# Shaping a nanobody against a bacterial nucleotidyltransferase

An arginine on one of this target's helices offers a binder a positive charge to pair with and a long stem to lean on. The target is a bacterial nucleotidyltransferase, and the binder is a nanobody. Every structure and binding outcome here is a prediction, with no experimental measurement behind it.

Target sequence: MRRDARAYLWDIQQAADAIMRFLDGFDPTTFAENELVYSAVERKFEIIGEALGQLAKVDPDLALRVPDMRDIIAFRNVLIHGYAGIEHRRVWDIAQSALPGLRTVVAELLGDLGR

Starting nanobody: DVQLVESGGGLVQAGGSLRVSCAASGRIDSDDPMGWFRQAPGKEREFVAAISPLLGLTYYADSVKGRFTISRDSAKNTVYLQMNSLKPEDTAVYYCAAGRSLLPSTKRNEKGWDYWGQGTQVTVSS

Folding the sequences together gives this model.
Amino acid sequence: MRRDARAYLWDIQQAADAIMRFLDGFDPTTFAENELVYSAVERKFEIIGEALGQLAKVDPDLALRVPDMRDIIAFRNVLIHGYAGIEHRRVWDIAQSALPGLRTVVAELLGDLGR
Amino acid sequence: DVQLVESGGGLVQAGGSLRVSCAASGRIDSDDPMGWFRQAPGKEREFVAAISPLLGLTYYADSVKGRFTISRDSAKNTVYLQMNSLKPEDTAVYYCAAGRSLLPSTKRNEKGWDYWGQGTQVTVSS
């Protein structure tokens, strides 16, 4: 259903935009040292992965257009099940490599659905 | 400083099987992705397969899906490529790669990998 898909895309957009704001002014080293910031970023990635998983259930064709969908969903599972063992630098690396493409496509899809 | 050394290449008849391996030395994390590319004479290097232990995912080029299997022995920092149902078009130098990138979009591009092996020749005769 397009209404449900739009809601999940909006959740992804809000969470991704929040991560960009949280990371502003940090580098990989200062990020890894700041428990408040990396905990917040990790939580936002969990929201993104959950919303992508739900999007894939309600509109699989639309979900497949989201770049790196499988990897982001898998990363959510790592955060939930292996949280104590993950290096925070990996969270940084995923944010830097995944967020620009994710944000661009999600904004495009939301625009398409709102017409 | 990571060194990658491939082995197990050779000559095999079409329809046969071969397993190549890549041993990593130096400081490589057991969760870092590893993969295989190949280059046939006169062609560009192309993606074959990759494994991400952190994410628990494997990736294959369409041309090898169902015939090749990538796996990793984390205790030995070694990645394997089991190649079954080999065809003459699989003839190439096979290169091992390792890096910190976790994204499929960068894993399929050779620029997304930090370290490379010297390659091992696989020749499939008809």
């Amino acid at each position: 259903m397009r209404r449900d898909a739009r809601a999940y895309l909006w959740d992804i957009q809000q969470a991704a935009d929040a991560i960009m704001r949280f990371l502003d002014g940090f580098d990989p080293t200062t990020f890894a040292e700041n428990e408040l910031v990396y905990s917040a970023v990790e939580r936002k990635f969990e929201i993104i992965g959950e919303a992508l998983g739900q999007l894939a259930k309600v509109d699989p064709d639309l979900a497949l257009r989201v770049p790196d969908m499988r990897d982001i969903i898998a990363f959510r599972n790592v955060l939930i099940h292996g949280y104590a063992g993950i290096e925070h630098r990996r969270v940084w690396d995923i944010a830097q490599s995944a967020l620009p493409g994710l944000r661009t496509v999600v904004a495009e899809l939301l625009g398409d659905l709102g017409r | 400083d990571v060194q990658l050394v491939e082995s197990g290449g050779g000559l095999v008849q079409a329809g046969g099987s071969l397993r190549v391996s890549c041993a990593a030395s130096g400081r490589i994390d057991s969760d870092d992705p590893m993969g295989w590319f190949r280059q046939a004479p006169g062609k560009e290097r192309e993606f074959v397969a990759a494994i991400s232990p952190l994410l628990g995912l494997t990736y294959y080029a369409d041309s090898v899906k169902g015939r090749f299997t990538i796996s990793r022995d984390s205790a030995k920092n070694t990645v394997y490529l089991q190649m079954n149902s080999l065809k003459p078009e699989d003839t190439a130098v096979y290169y091992c790669a390792a890096g910190r990138s976790l994204l499929p979009s960068t894993k399929r591009n050779e620029k997304g990998w930090d370290y490379w092996g010297q390659g091992t020749q696989v020749t499939v005769s008809s």

Residues are numbered sequentially along each chain, not by an antibody scheme. The arginine is the target's R90, which the nanobody meets with its CDR1 loop. CDR2 lies against the target's R70, D71, A74 and F75, while CDR3 reaches D68, D71, D93, I94, S97 and A98. All edits are to the nanobody, and each design is built on the best design so far.

## Design 1: D29→Q/D32→Y

In CDR1, D29 and D32 form salt bridges with the target's R90, and D29 also sits near its like-charged E87. What happens to binding if we go with D29→Q/D32→Y?

Predicted binding gets much weaker, and the complex has no reliable arrangement. Removing both negative charges probably costs the hold on R90, though the edits cannot be judged separately.

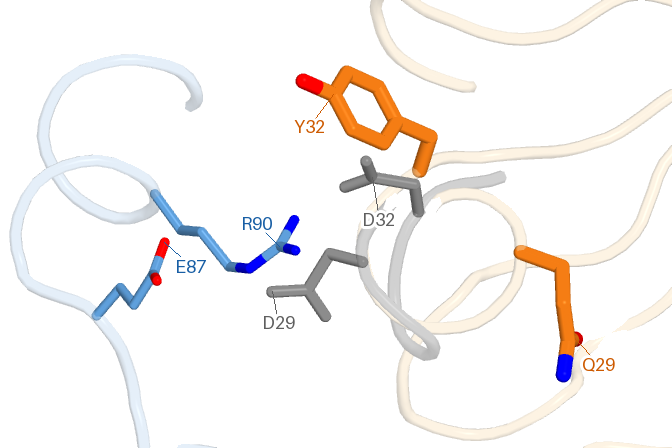
D29→Q/D32→Y overlaid on the earlier pose near E87 and R90, with old side chains gray, new ones orange and target residues blue. In every panel, a dashed line is a polar contact in that particular model; a bond that most other predictions lack is treated as absent in the text.

## Design 2: T106→L

T106, in CDR3, has no steady contact with the target. Does T106→L leave the target bound more firmly than the best design so far does?

No, far less firmly by prediction. The nanobody finds no convincing placement, which the contacts do not explain.

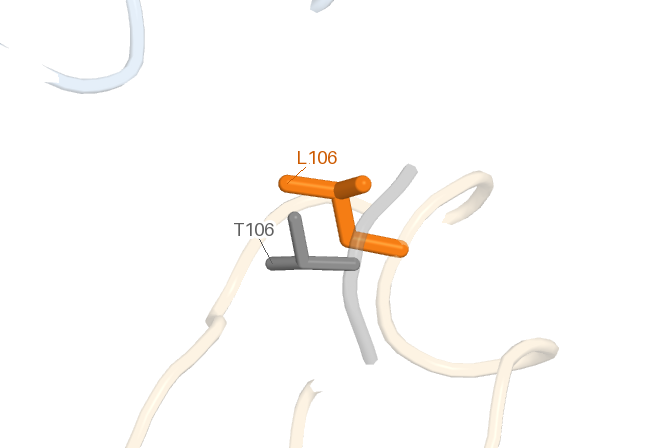
T106→L overlaid on the earlier pose, with no target residue close enough to draw.

## Design 3: D29→S/P104→F

D29 lies between the target's R90 and E87, and CDR3's P104 rests on its D68 and D71. Would D29→S/P104→F be preferred for engaging the target?

Yes, it is predicted to bind far better, and both edits carry forward. S29 hydrogen-bonds to R90 without placing a negative charge beside E87. F104 keeps the proline's contacts and also reaches the target's I72 and I94, while the nanobody's R100 no longer sits near the like-charged R89. Added hydrophobic burial and reduced repulsion may both contribute.

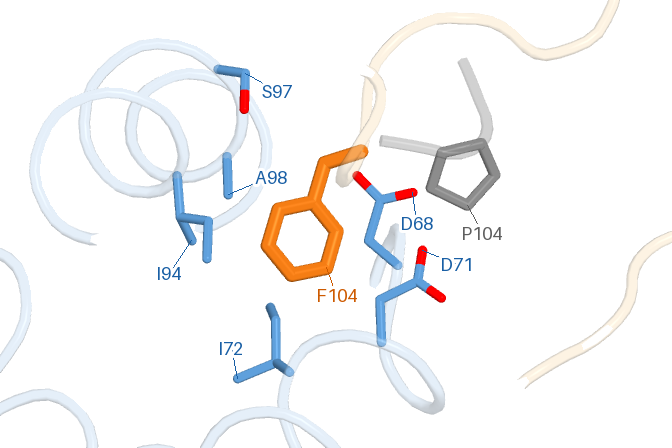
P104→F beside the target's D68, D71, I72 and I94, with the old binder overlaid on the new pose.

## Design 4: D31→N/T106→L

CDR1's D31 grazes the target's R90, and T106 has no steady partner. With D31→N/T106→L, would the complex be more or less stable?

Less stable, the prediction says. N31 makes a backbone hydrogen bond to R90, and L106 brushes the target's S97. The nanobody's L54 and L102 gain packing, but L55 and L57 lose theirs on D71, and L55 also leaves F75. That loosening of CDR2 may outweigh the gains.

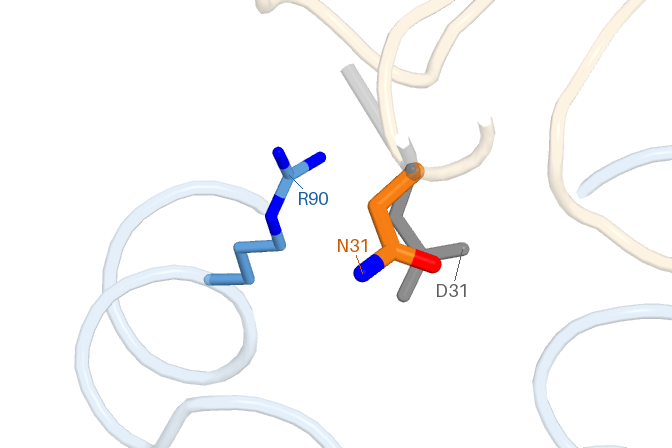
D31→N beside the target's R90.

## Design 5: D31→N/K107→L

D31 only skims the target's R90, and CDR3's K107, initially in a salt bridge with D71, now hardly touches it. Which binds more strongly, D31→N/K107→L or the best design so far?

The variant is predicted to be stronger and becomes the best design so far. Neither new residue contacts the target steadily, but the nanobody's L54 now packs on R90, and R100 comes near that like charge. Any benefit seems indirect, and neither edit can claim it alone.

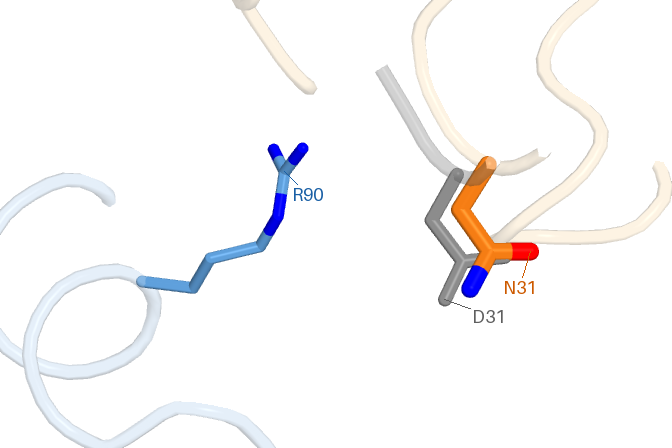
D31→N shown with the target's R90.

## Design 6: Y59→D/L103→I

CDR2's Y59 packs on the target's D71 and hydrogen-bonds to it, while CDR3's L103 lies against D68, I94, S97 and A98. In which direction, if any, does Y59→D/L103→I move binding?

Sharply downward, as modelled. D59 leaves D71 and just brushes R70. I103 trades S97 for D71, and the nanobody's S105 loses its backbone hydrogen bond to D68. Losing the tyrosine and reshaping the CDR3 contact could both hurt.

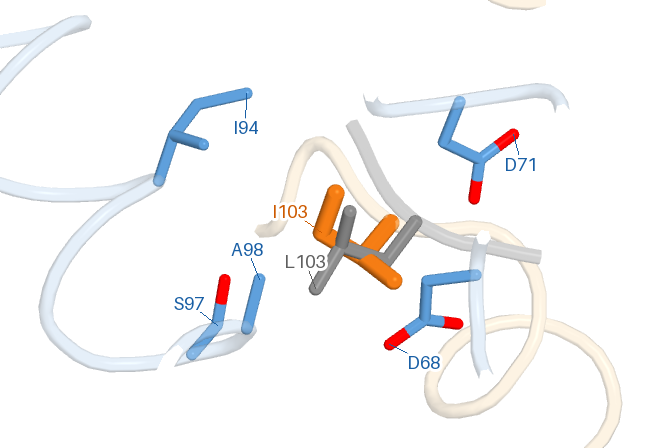
L103→I among the target's D68, D71, I94, S97 and A98.

## Design 7: Y59→I/L103→F/S105→P

Y59 holds the target's D71, L103 covers the patch around S97 and A98, and S105 hydrogen-bonds to D68 through backbone and side chain. What does Y59→I/L103→F/S105→P do to binding?

It is expected to weaken greatly, and no dependable pose emerges. Isoleucine lacks tyrosine's hydroxyl, phenylalanine is bulkier than leucine, and proline has neither a hydroxyl nor a backbone NH. Any of these could be responsible.

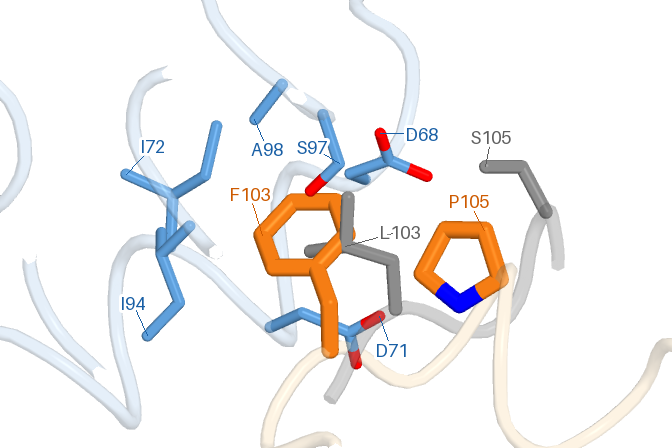
L103→F and S105→P near the target's D68, D71, I94 and S97.

## Design 8: S52→N

S52, in CDR2, makes no lasting target contact. Is the target held more firmly with S52→N?

Yes, more firmly in the prediction, and the edit is kept. N52 has no steady contact either, though the nanobody's L103 shifts its packing from the target's I94 to D71. Asparagine may help shape the loops, but the contacts give no clear reason.

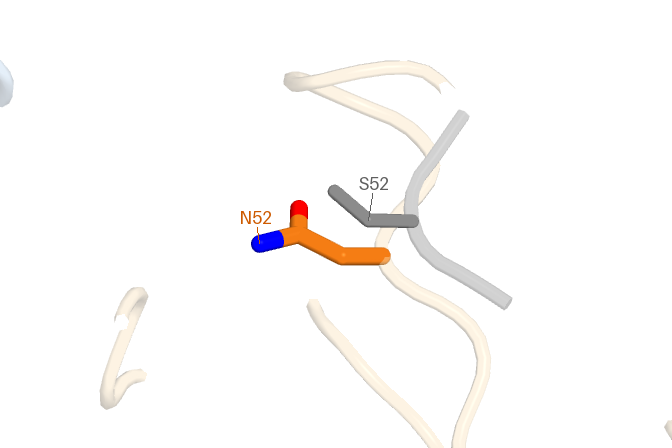
S52→N, with no target residue near enough to appear.

## Design 9: W113→Y

CDR3's W113 has no regular contact with the target. Would W113→Y be preferred over the best design so far?

No, neither is predicted to bind better, so W113 stays. Y113 has no steady partner either, and one aromatic ring seems to serve as well as the other.

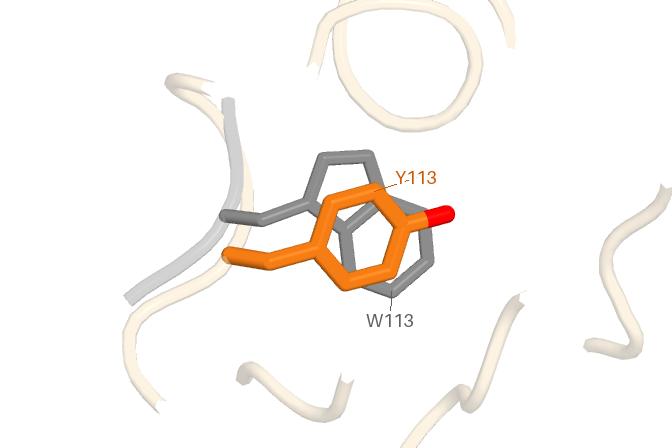
W113→Y, with no target residue in drawing range.

## Design 10: D32→G/L55→F/L103→T

D32 pairs with the target's R90, CDR2's L55 packs on D71, A74 and F75, and L103 packs on D68, D71, S97 and A98. Would D32→G/L55→F/L103→T make the complex more or less stable?

Much less stable by computation, with no trustworthy binding geometry. A charge disappears, one leucine gives way to a bulky ring, and another to a small polar residue. With every loop altered, the cause cannot be singled out.

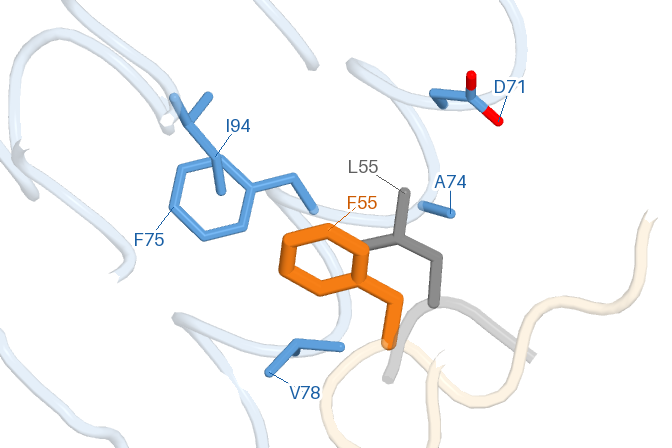
L55→F near the target's D71, A74, F75, V78 and I94.

## Design 11: T106→L/W113→Y

Neither T106 nor W113 touches the target steadily. How does T106→L/W113→Y rank against the best design so far?

They look equivalent in the prediction, and the edits are left behind. L106 brushes the target's S97, while Y113 still has no steady contact. The leucine that fared so poorly in design 2 is tolerated here, suggesting that its effect depends on the surrounding sequence.

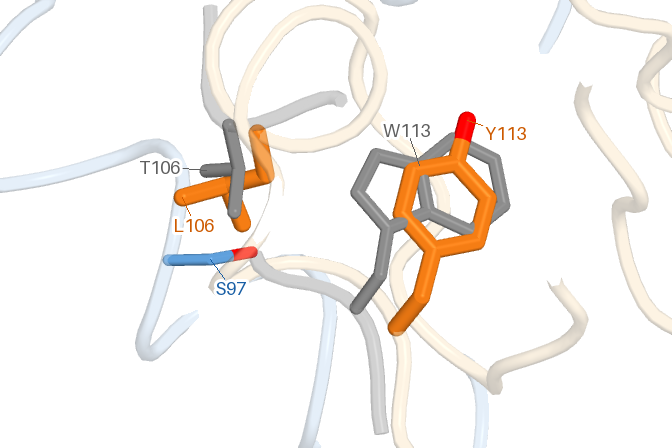
T106→L and W113→Y, shown with the target's S97.

## Design 12: S101→G

CDR3's S101 has no steady partner on the target. Which way, if either, does binding move with S101→G?

No real change is predicted, and serine stays. G101 likewise makes no steady contact, so the hydroxyl seems to contribute little in this design.

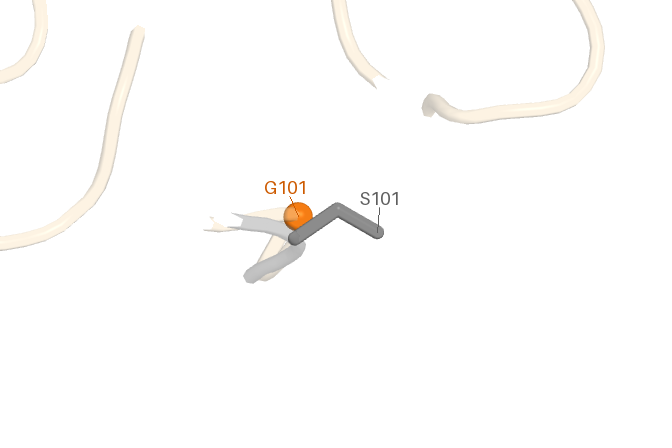
S101→G, with no target residue close enough to show.

## Design 13: L55→V/Y59→K

L55 sits on the target's D71, A74 and F75, and Y59 both packs on and hydrogen-bonds to D71. What happens to binding with L55→V/Y59→K?

Predicted binding gets far weaker, and the nanobody settles into no clear pose. Valine may be too short for the hydrophobic patch, and lysine lacks tyrosine's flat ring, so CDR2 may lose its footing at both positions.

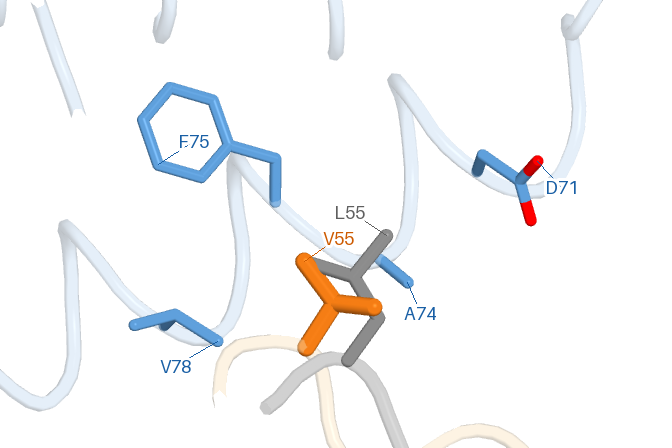
L55→V facing the target's D71, A74, F75 and V78.

## Design 14: R100→K

CDR3's R100 makes only glancing contact with the target's R90. Does R100→K leave the target bound more firmly?

No, about as firmly according to the model, so arginine remains. K100 keeps the positive charge and has no steady contact, consistent with a peripheral position.

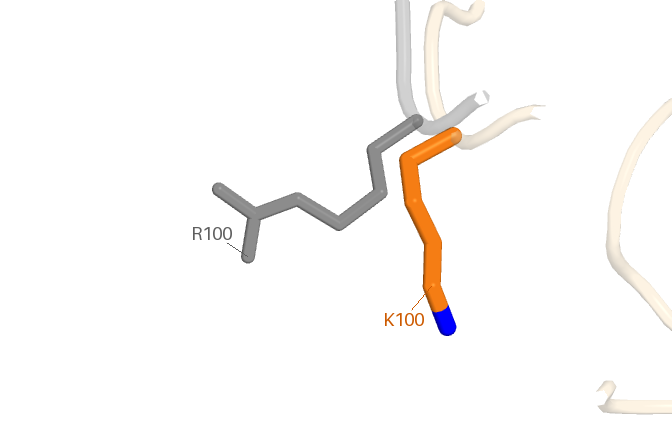
R100→K, with no target residue near enough to draw.

## Design 15: T58→E/Y59→K

CDR2's T58 grazes the target's R70, and Y59 lies against D71 with its hydrogen bond. Would T58→E/Y59→K be the preferred binder?

No, the best design so far is predicted to bind better. K59 does form a salt bridge with D71, but E58 finds no steady partner. The nanobody's L57 loses its packing on R70, and L103 its packing on D71. An exposed charge pair may be a poor exchange for a snug ring, although E58 could share the blame.

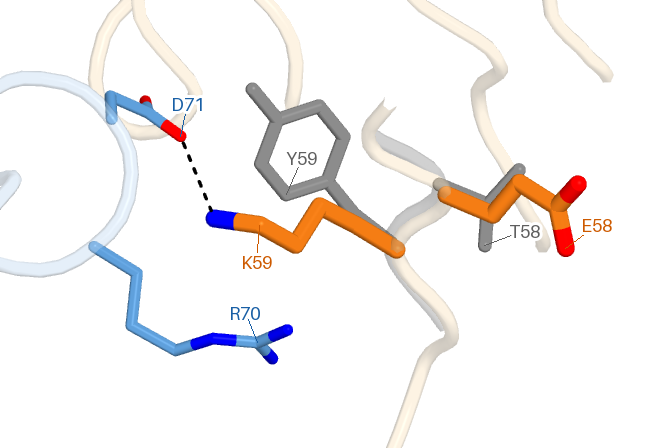
T58→E and Y59→K beside the target's R70 and D71.

## Design 16: S105→D/T106→L/G112→Y

In CDR3, S105 hydrogen-bonds to the target's D68, while T106 and G112 have no steady contacts. Is the complex more or less stable with S105→D/T106→L/G112→Y?

More stable, as computed, and these edits carry forward. D105 keeps the backbone hydrogen bond to D68 despite their like charges, L106 packs on S97, and Y112 has no steady target contact. The nanobody's S29 and S101 gain hydrogen bonds to R90, and S101 also packs on it, while L102 leaves I94. CDR3 may be seated better overall, but no edit earns the credit alone.

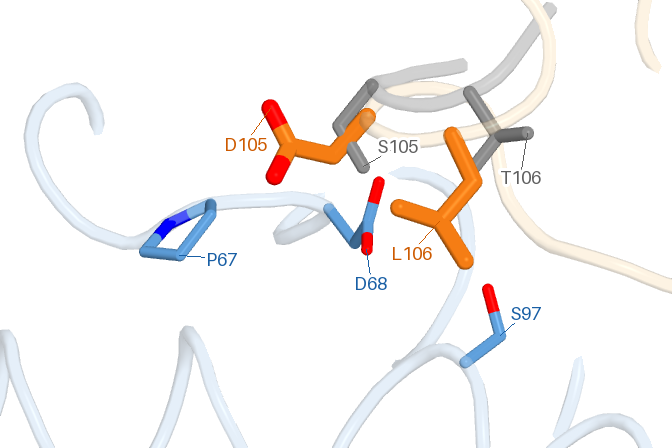
S105→D and T106→L near the target's P67, D68 and S97.

## Design 17: L54→I/L106→S

CDR2's L54 packs on the target's I86 and R90, and L106 on its S97. Which binds more strongly, L54→I/L106→S or the best design so far?

The best design so far, by a wide predicted margin. I54 keeps R90 but misses I86, S106 loses S97, and the nanobody's S29 and S101 let go of R90. New backbone hydrogen bonds, from T58 to the target's R70 and from R100 to its R90, apparently fail to compensate, as does L103 packing on D93. Either leucine, or both, may help seat the loops.

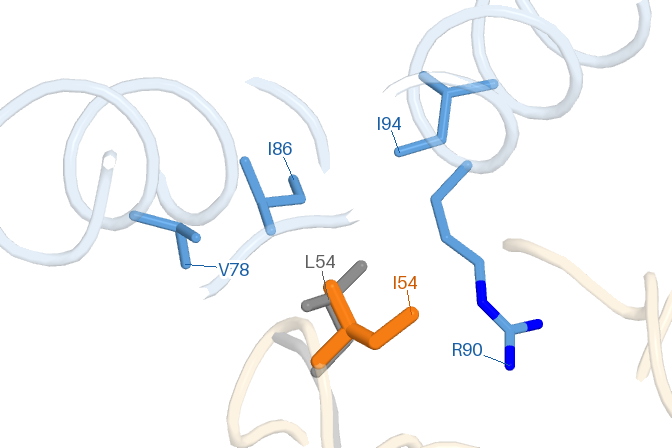
L54→I among the target's V78, I86, R90 and I94.

## Design 18: Y59→E

Y59 still packs on the target's D71 and hydrogen-bonds to it. In which direction, if any, does Y59→E shift binding?

Steeply downward in the prediction, leaving no credible pose. This edit isolates the position. Glutamate may repel D71, but designs carrying isoleucine or lysine here also fare worse, so losing the ring and its hydroxyl is the likelier common cause.

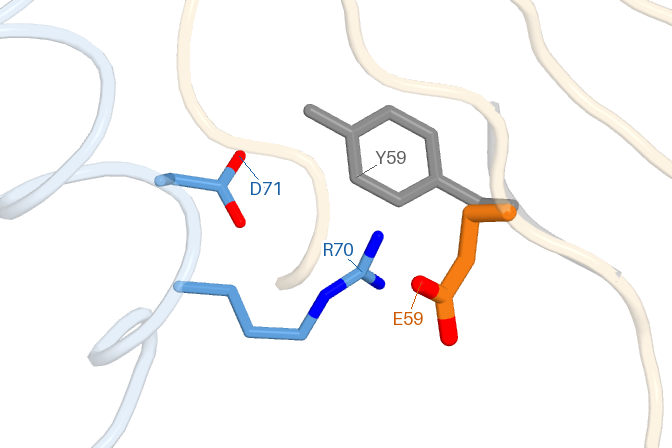
Y59→E overlaid on the earlier pose beside the target's R70 and D71.

## What does this target want from a binder?

Design 16 is the overall best, with a confidently modelled interface and far better predicted binding than the start. It carries D29→S/D31→N/S52→N/P104→F/S105→D/T106→L/K107→L/G112→Y.

Final nanobody: DVQLVESGGGLVQAGGSLRVSCAASGRISSNDPMGWFRQAPGKEREFVAAINPLLGLTYYADSVKGRFTISRDSAKNTVYLQMNSLKPEDTAVYYCAAGRSLLFDLLRNEKYWDYWGQGTQVTVSS

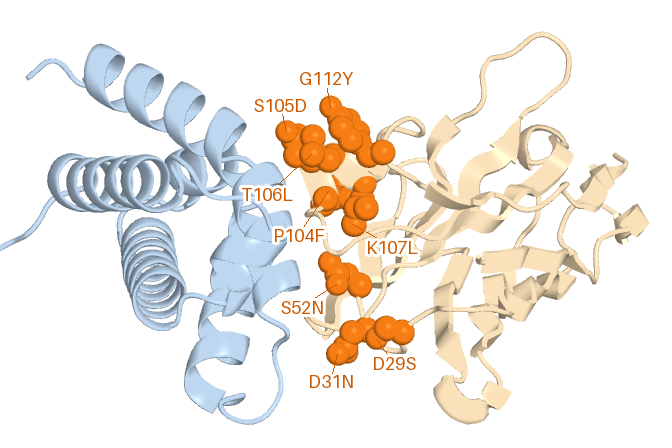
The whole final complex, with the target pale blue, the binder pale orange and side chains that differ from the start as orange spheres.

Around the target's R90, the predictions favor an acidic side chain at nanobody position 32, small hydrogen-bonding residues at 29 and 101, and a leucine at 54 that also reaches the target's I86. Along the target's R70 to F75, they favor leucines at 55 and 57 and, most clearly, tyrosine at 59 against D71.

In CDR3, they favor leucines at 102, 103 and 106 over the target's D93 to A98 stretch, with the backbone of 104 and 105 hydrogen-bonding to D68. Phenylalanine at 104 arrives with the large predicted gain, though alongside S29, and leucine at 106 suits only some backgrounds. Asparagine at 52 helps without steady target contact, while conservative edits at 100 and 113 matter little.

The predictions argue against replacing Y59, even with a complementary charge. They also disfavor designs that remove D32 or reshape the leucines at 54, 55 and 103, although those changes only appear together with other edits.